# Substitutions in a minibinder against a NifX-family protein

The target was a predicted Fe-Mo cluster-binding protein of the NifX family, from an unclassified member of the Lachnospiraceae.

Target sequence: MAVRVGFASIDGNIIDQHFGHARFWQIYDIYEDDAKFVEVRKSYPACNGHCEGGFTDLIELLGDCQAIFTVKIGEGAAQAVLLKGIRVFEAQGSLVNIISALIEQNALADLEKKEEDRATQQT

Starting minibinder, 87 residues: NLSKRQRKILYSITKQYLKKIKTEEDLERALNLFSLLPGLLKKFEKHIEKNREKYKKKGISEETLDKVIKRARKKIEEMEEAEKEKQ

Structure prediction before any mutation:
């Protein structure tokens, strides 16, 4: 139904934070022809940029997301996020443009397949 | 620059965003988001004026509300002037 995505963004307009240093995540639910703002989630930096093992709290914070968007993510953090079934994209720019592209380009089909797999595993 | 579909999505997102403004930071984020279209900025301005007491009850200062409205009005004028120059 809906695909939940998180954007690492302080101002709510552009992606502007690295994964490990992110303080704010803008959460959206994306539908086939629409999108809805859900909430802003506050996070604490996992560590001073050198800790792969400190991502557990951040990954739990984003655990309901099928995808996240951030300016940059380290290889170890990216692997940890992917192991939890969250797709990671490094991107800069406008949240609205990315949301529009997700709707227009059938990217939801790929993300919905992963959502169905996660839901099946939970039940 | 925005397509018809992008405008439709943006209007839907901004409608939901207005329902979730709780803090001064939320107002600043809203102003940034609504600044993508002058029509949205006009709706934002009217919404804030209509709901001043609601936001003051949430702890948002009258000064902040005035600043945000002033910035919205200035931005609307800038966007309308730029559109005139394309004629």
């Amino acid at each position: 139904m809906a695909v939940r995505v998180g954007f690492a963004s302080i101002d709510g307009n552009i992606i502007d934070q690295h994964f490990g240093h992110a303080r704010f995540w803008q959460i959206y639910d994306i539908y086939e022809d629409d999108a809805k703002f859900v909430e802003v989630r506050k996070s604490y930096p996992a560590c001073n940029g050198h800790c792969e093992g400190g991502f557990t709290d951040l990954i739990e914070l984003l655990g309901d997301c099928q995808a996240i968007f951030t300016v940059k993510i380290g290889e170890g953090a990216a692997q940890a996020v992917l192991l939890k079934g969250i797709r990671v994209f490094e991107a800069q720019g406008s949240l609205v443009n990315i949301i529009s592209a997700l709707i227009e380009q059938n990217a939801l089909a790929d993300l919905e397949k992963k959502e169905e797999d996660r839901a099946t595993q939970q039940t | 620059n925005l397509s018809k579909r992008q405008r439709k999505i943006l209007y839907s997102i901004t409608k939901q965003y207005l329902k979730k403004i709780k803090t001064e930071e939320d107002l600043e984020r809203a102003l940034n988001l609504f600044s993508l279209l002058p029509g949205l900025l006009k709706k934002f301005e009217k919404h804030i004026e209509k709901n001043r007491e609601k936001y003051k009850k949430k702890g948002i200062s009258e000064e902040t509300l005035d600043k945000v409205i002033k910035r919205a009005r200035k931005k609307i004028e800038e966007m309308e002037e730029a559109e005139k120059e394309k004629q």

The site on the target spanned strands (including Y28 and D34 to V38), a helix (including V96, I103 and E104) and loops (including I10 to N13). It offered a mixture of hydrophobic side chains, acidic groups and backbone available for hydrogen bonding.

All structures and changes in binding described here came from computation, not experiment. Each step was compared with the working design, the best one up to that point. Substitutions always refer to the binder, and target residues are marked as such. The starting design could not be placed reliably on the target.

## Step 1: I13→V and K20→L

This pair in helix 1 was predicted to be deleterious. It shortened a hydrophobic side chain and removed a positive charge, but neither design had a dependable pose, so contacts could not explain the result.

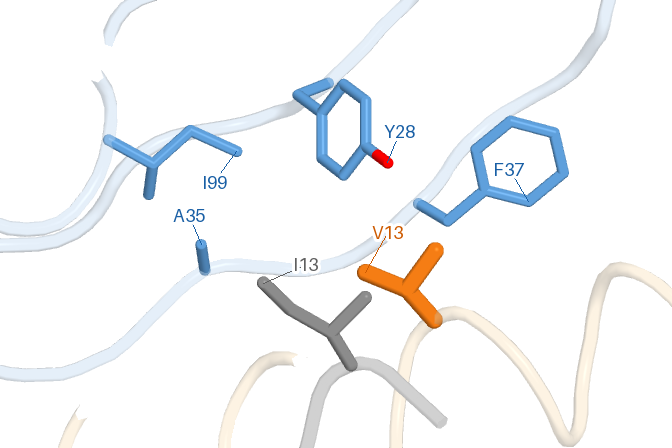
I13→V, with the old side chain in gray, the new one in orange, and target Y28, A35, F37 and I99 in blue. Dashes in these pictures mark polar contacts in a single prediction; the text goes by what most predictions agree on, which may be fewer bonds.

## Step 2: T14→A

Alanine at this helix 1 position was also predicted to be deleterious. Alanine generally suits helices better than threonine, but placement remained uncertain and the cause was unclear. The starting sequence stayed the working design.

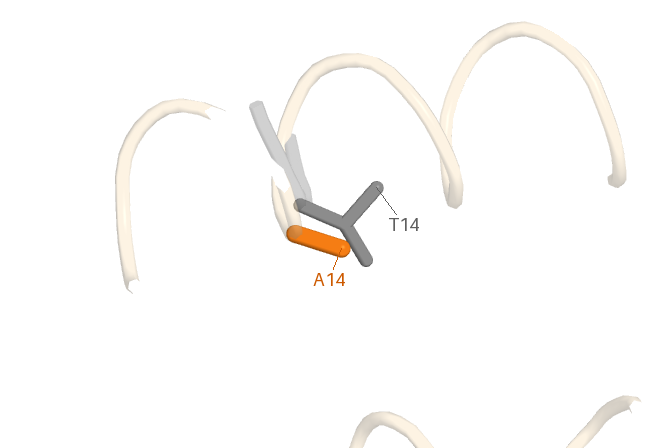
T14→A, with no target residue close enough to draw.

## Step 3: L31→F and K86→N

Together these were predicted to be beneficial, and both were kept. The binder now had a credible pose, although neither F31 in helix 2 nor N86 in helix 4 consistently touched the target. An indirect effect through the binder's fold was plausible, but neither substitution could be credited alone.

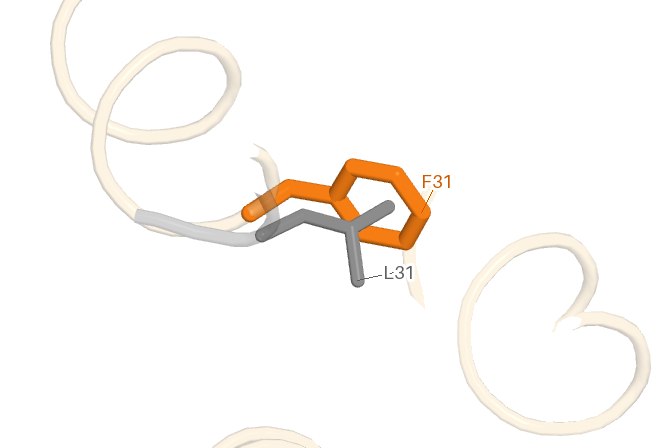
L31→F, with no target residue in drawing range.

## Step 4: I9→D and I13→W

These helix 1 substitutions were predicted to be strongly deleterious. I9 had rested against target I99, S100 and I103, and I13 against target Y28; afterward the binder had no reliable placement. Burying aspartate in a largely hydrophobic patch is costly, and tryptophan may have been too bulky. Either could have caused the loss.

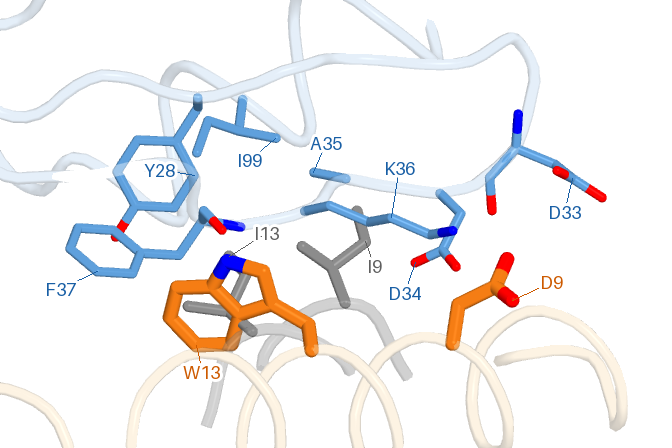
I9→D and I13→W, overlaid on the earlier pose, with target residues including Y28, A35, F37 and I99.

## Step 5: S12→L

This single substitution in helix 1 was predicted to be strongly deleterious. S12 had hydrogen-bonded to target D34 and the backbone of target A35, and with leucine the pose became uncertain. Leucine's side chain is larger and cannot form those bonds, suggesting that this spot favored a small polar residue.

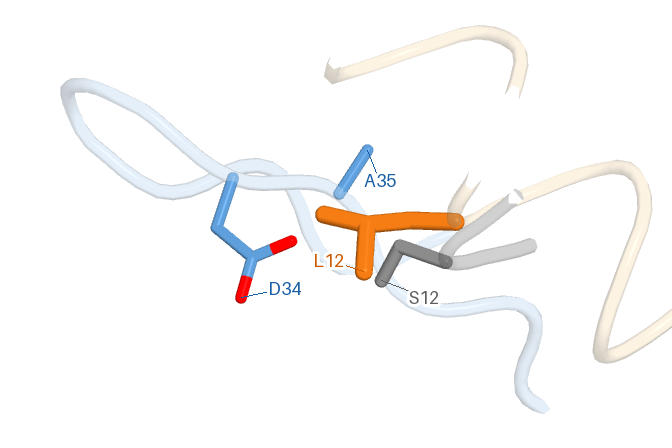
S12→L beside target D34 and A35.

## Step 6: Q16→S

Serine here was predicted to be beneficial and entered the working design. Q16, in helix 1, had lain against target K36. S16 preserved that contact and added a hydrogen bond to the backbone of target F37, while binder Q6 lost its contact with target V96. The shorter side chain probably put a polar group at a better distance from the strand.

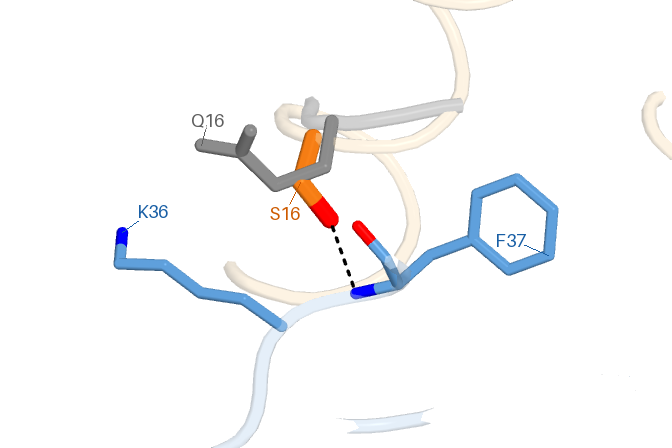
Q16→S beside target K36 and F37.

## Step 7: S3→H, L10→D and S12→I

The combination was predicted to be strongly deleterious. Loop residue S3 had made no lasting contact, but in helix 1, L10 had touched target V96 and S12 had hydrogen-bonded to target D34 and A35. The variant lacked a dependable pose. A charge beside valine and the loss of serine's hydroxyl were both plausible causes.

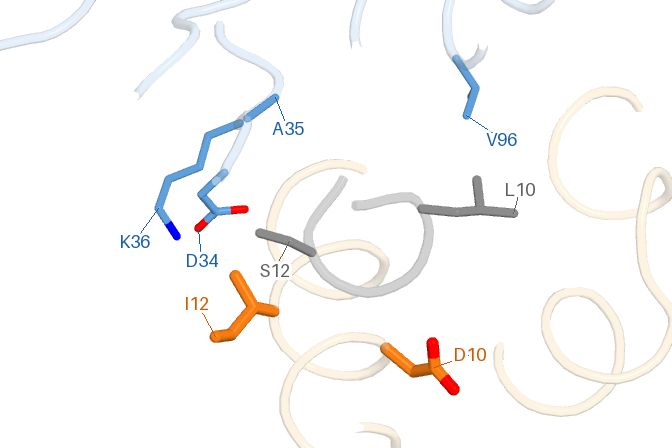
S12→I and L10→D, overlaid on the earlier pose, with target D34, A35, K36 and V96.

## Step 8: R7→K, V68→M and E77→K

These substitutions were predicted to be neutral and were not kept. Position 7 in helix 1 and positions 68 and 77 in helix 4 had no persistent target contacts before or after, which may explain why even a charge reversal was tolerated.

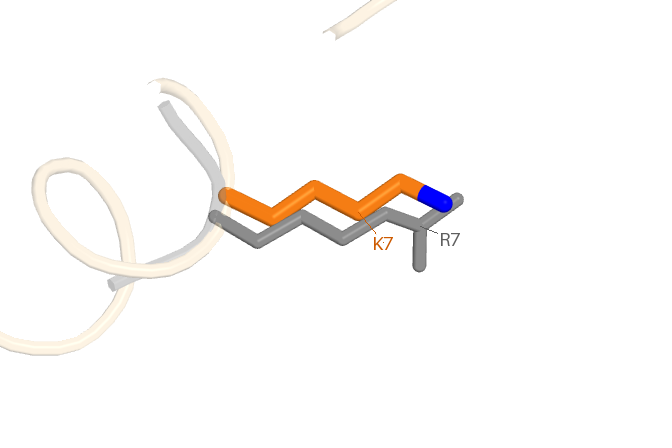
R7→K, with no target residue near enough to show.

## Step 9: V68→M

On its own, V68→M was likewise predicted to be neutral. Neither side chain steadily engaged the target, and helix 4 apparently accommodated either hydrophobic residue. Valine stayed.

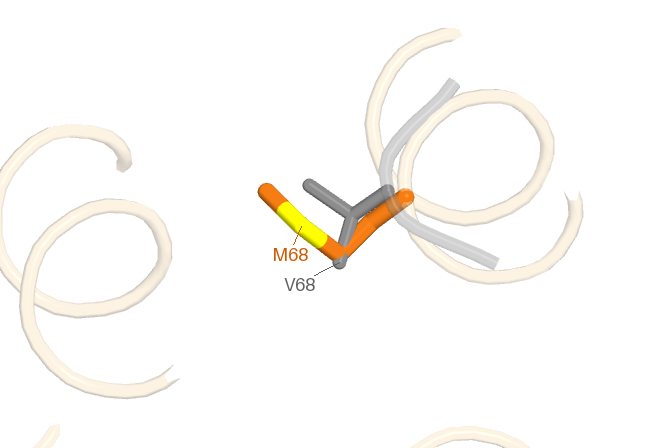
V68→M, with no target residue in drawing range.

## Step 10: G39→S

This helix 3 substitution was predicted to be neutral. Serine added a hydroxyl and would restrict the backbone more than glycine, but neither residue had a regular partner on the target. Glycine was retained.

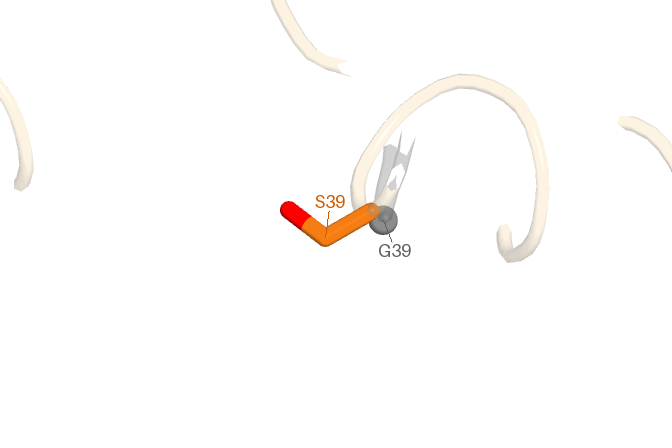
G39→S, with no target residue close enough to draw.

## Step 11: L2→E, R5→M and R29→E

This set was predicted to be strongly deleterious. Loop residue L2 had only grazed target N97, whereas R5 in helix 1 had formed a salt bridge with target E104. R29 in helix 2 had hydrogen-bonded to the backbone of target I10 and leaned on target D11 and V40.

The variant could not be positioned with confidence. Removing arginines and adding glutamates probably made the binder a poor match for these acidic surroundings, though the individual effects were not separated.

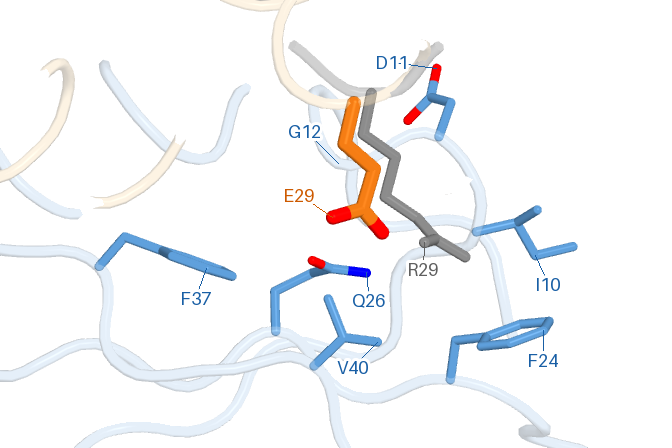
R29→E, overlaid on the earlier pose, with target residues including I10, D11, G12 and V40.

## Step 12: A72→I

Isoleucine at position 72 was predicted to be neutral and was not adopted. Like alanine, it made no sustained target contact, so the added bulk in helix 4 appeared to offer the interface nothing.

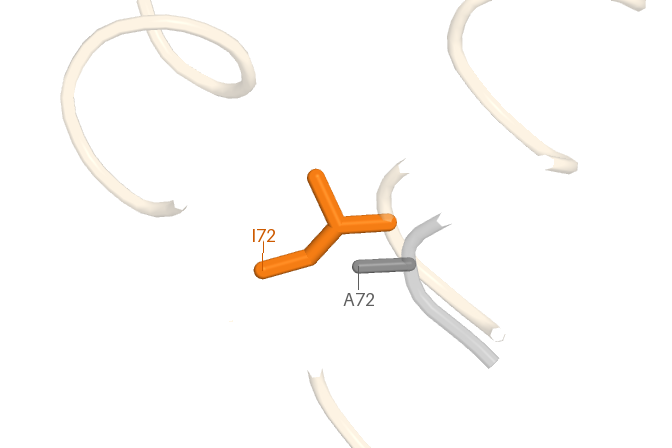
A72→I, with no target residue near enough to show.

## Step 13: D26→M

This helix 2 substitution was predicted to be deleterious. D26 had merely brushed target V40, while M26 settled against target F37. Hydrogen bonds also appeared between binder K20 and the backbone of target F37, and between the backbone of binder N32 and target N13. These gains did not explain the outcome: added contacts need not mean a better design.

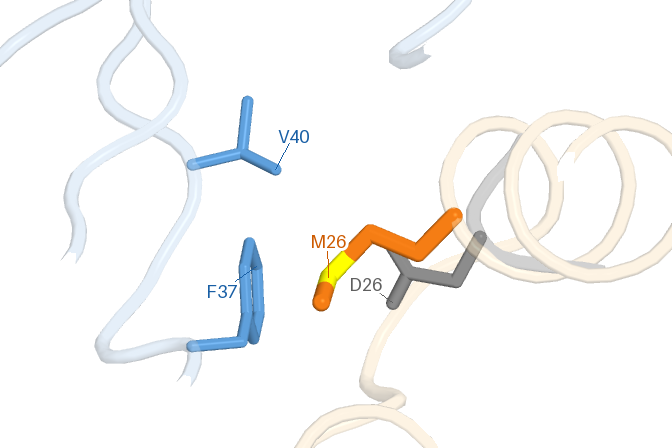
D26→M beside target F37 and V40.

## Step 14: T14→A, L40→V and K67→E

The trio was predicted to be beneficial and was carried forward. None of these positions, in helices 1, 3 and 4 respectively, held a steady target contact before or after. Elsewhere, binder Q6 and L36 gained contact with target V96, and binder K20 gained a hydrogen bond to the backbone of target F37.

The helices may have settled differently against the site. T14→A had been unfavorable alone in step 2, but both its background and its companions differed here, so its contribution remained unknown.

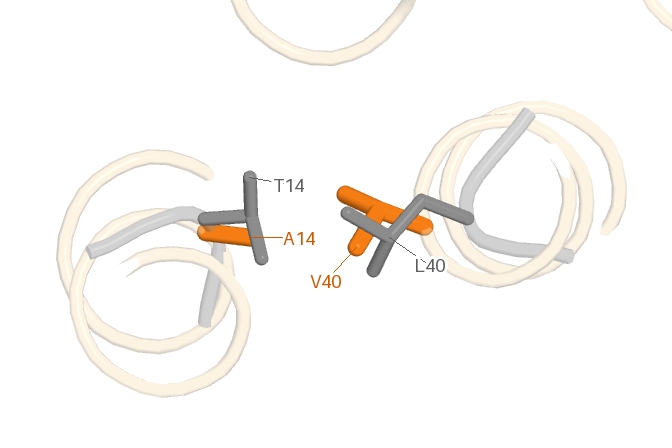
T14→A and L40→V, with no target residue in drawing range.

## Step 15: S16→K and L33→E

This pair was predicted to be strongly deleterious. S16 had touched target K36 and bonded to the backbone of target F37, while L33 in helix 2 had rested on target N13. No trustworthy pose remained. Lysine may have crowded the strand or repelled target K36, and glutamate may have been costly to bury in leucine's place.

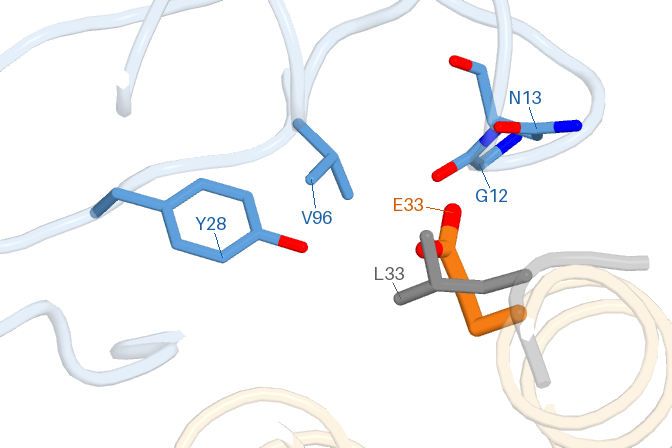
L33→E, overlaid on the earlier pose, with target G12, N13, Y28 and V96.

## Step 16: D26→M

In the updated working design, D26→M was predicted to be strongly deleterious. Aspartate's glancing contact with target V40 disappeared, and methionine found no stable partner. Binder Q6 lost contact with target V96, binder R29 lost contact with target G12, and binder N32 lost its hydrogen bond to the backbone of target D11. Position 26 thus seemed to act through other residues.

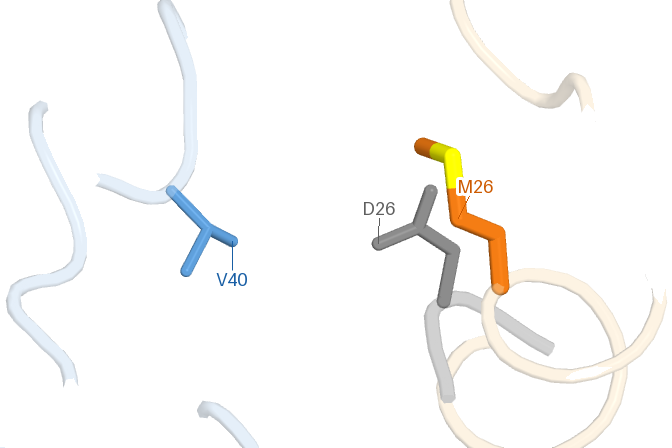
D26→M near target V40.

## Step 17: G39→S and E81→K

These substitutions were predicted to be neutral, leaving the working design unchanged. Neither position, in helices 3 and 4, engaged the target consistently in either form, in line with the tolerance seen in steps 8 to 10.

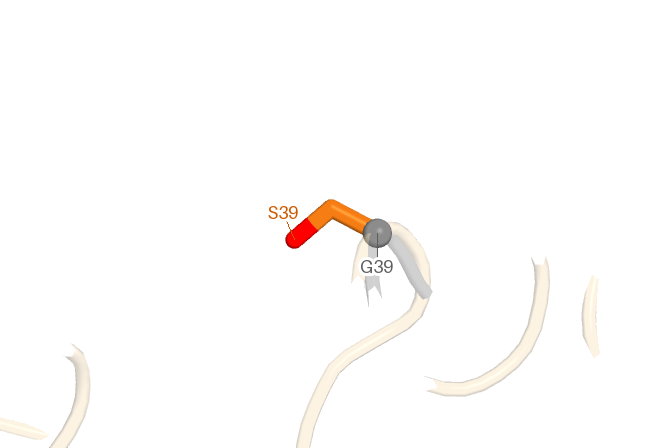
G39→S, with no target residue near enough to show.

## Step 18: D26→E

Glutamate at position 26 was predicted to be strongly deleterious. The light touch on target V40 vanished, along with the same contacts of binder Q6, R29 and N32 as in step 16. Glutamate keeps the charge but is one methylene longer, so charge alone was insufficient. With methionine also disfavored, aspartate's short geometry seemed important, perhaps for positioning helix 2 or binder R29.

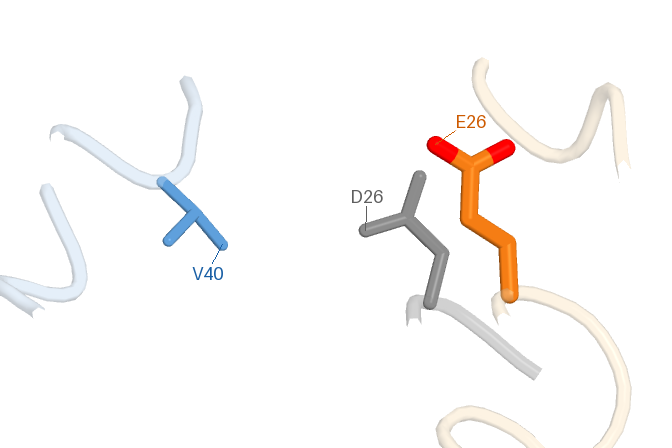
D26→E near target V40.

## Step 19: S12→I

Alone, S12→I was predicted to be deleterious. Isoleucine lay against target D34 but gave up serine's hydrogen bonds to that residue and the backbone of target A35. Binder R29 also lost contact with target G12, and binder L36 with target V96. As with leucine, hydrophobic bulk apparently could not replace a small hydrogen-bonding group.

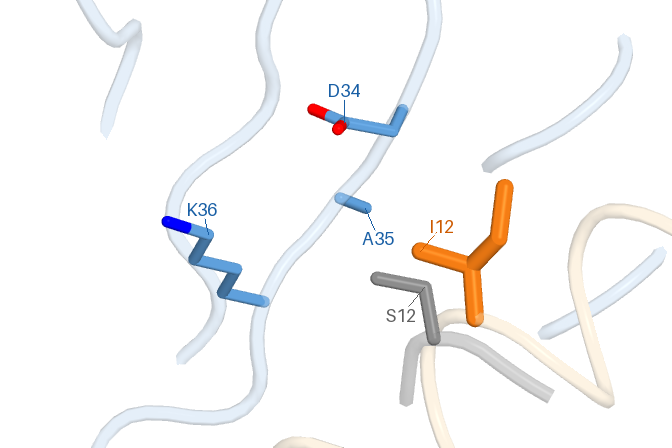
S12→I beside target D34, A35 and K36.

## The final design

The best design overall came from step 14 and carried T14→A, Q16→S, L31→F, L40→V, K67→E and K86→N. Together these were predicted to be strongly beneficial relative to the start, and the interface was modelled with confidence.

Final sequence: NLSKRQRKILYSIAKSYLKKIKTEEDLERAFNLFSLLPGVLKKFEKHIEKNREKYKKKGISEETLDEVIKRARKKIEEMEEAEKENQ

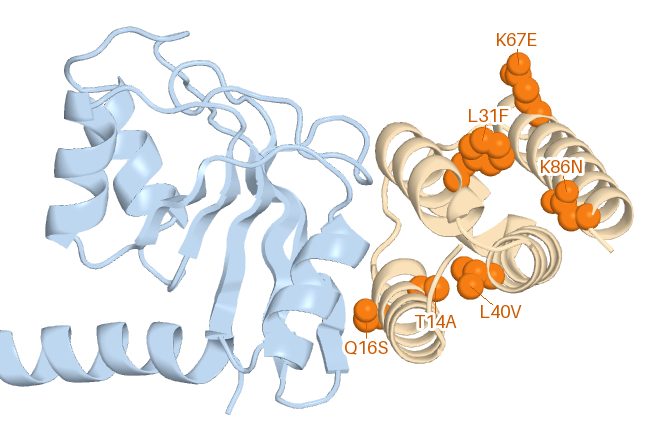
The final complex, with the target in pale blue, the binder in pale orange, and side chains that differ from the start as orange spheres.

## What this target wanted from a binder

The predictions favored an interface carried by binder helices 1 and 2. Along the target strand, they preferred small hydrogen-bonding side chains: S12 for target D34 and A35, and S16 for the backbone of target F37. Single substitutions supported both choices, as well as aspartate at binder position 26, despite its marginal contact.

Other preferences rested on combined substitutions or the final model. Hydrophobic binder residues covered the site, with I9 on target S100 and I103, I13 on target Y28 and A35, Y17 on target F37, L33 on target N13, and L36 on target V96. Basic residues met acids, with binder R5 bridging to target D33 and E104, and binder K8 to target D33. Binder K20, R29 and N32 hydrogen-bonded to the target backbone, and binder Q6 to target N97.

The predictions disfavored bulky hydrophobic residues at binder position 12 and longer side chains at 26. They also went against combinations that put acids at 9, 10, 29 or 33, tryptophan at 13, lysine at 16 or methionine at 5. Substitutions in helices 3 and 4 were generally tolerated, provided the close polar and hydrophobic fit of helices 1 and 2 was preserved.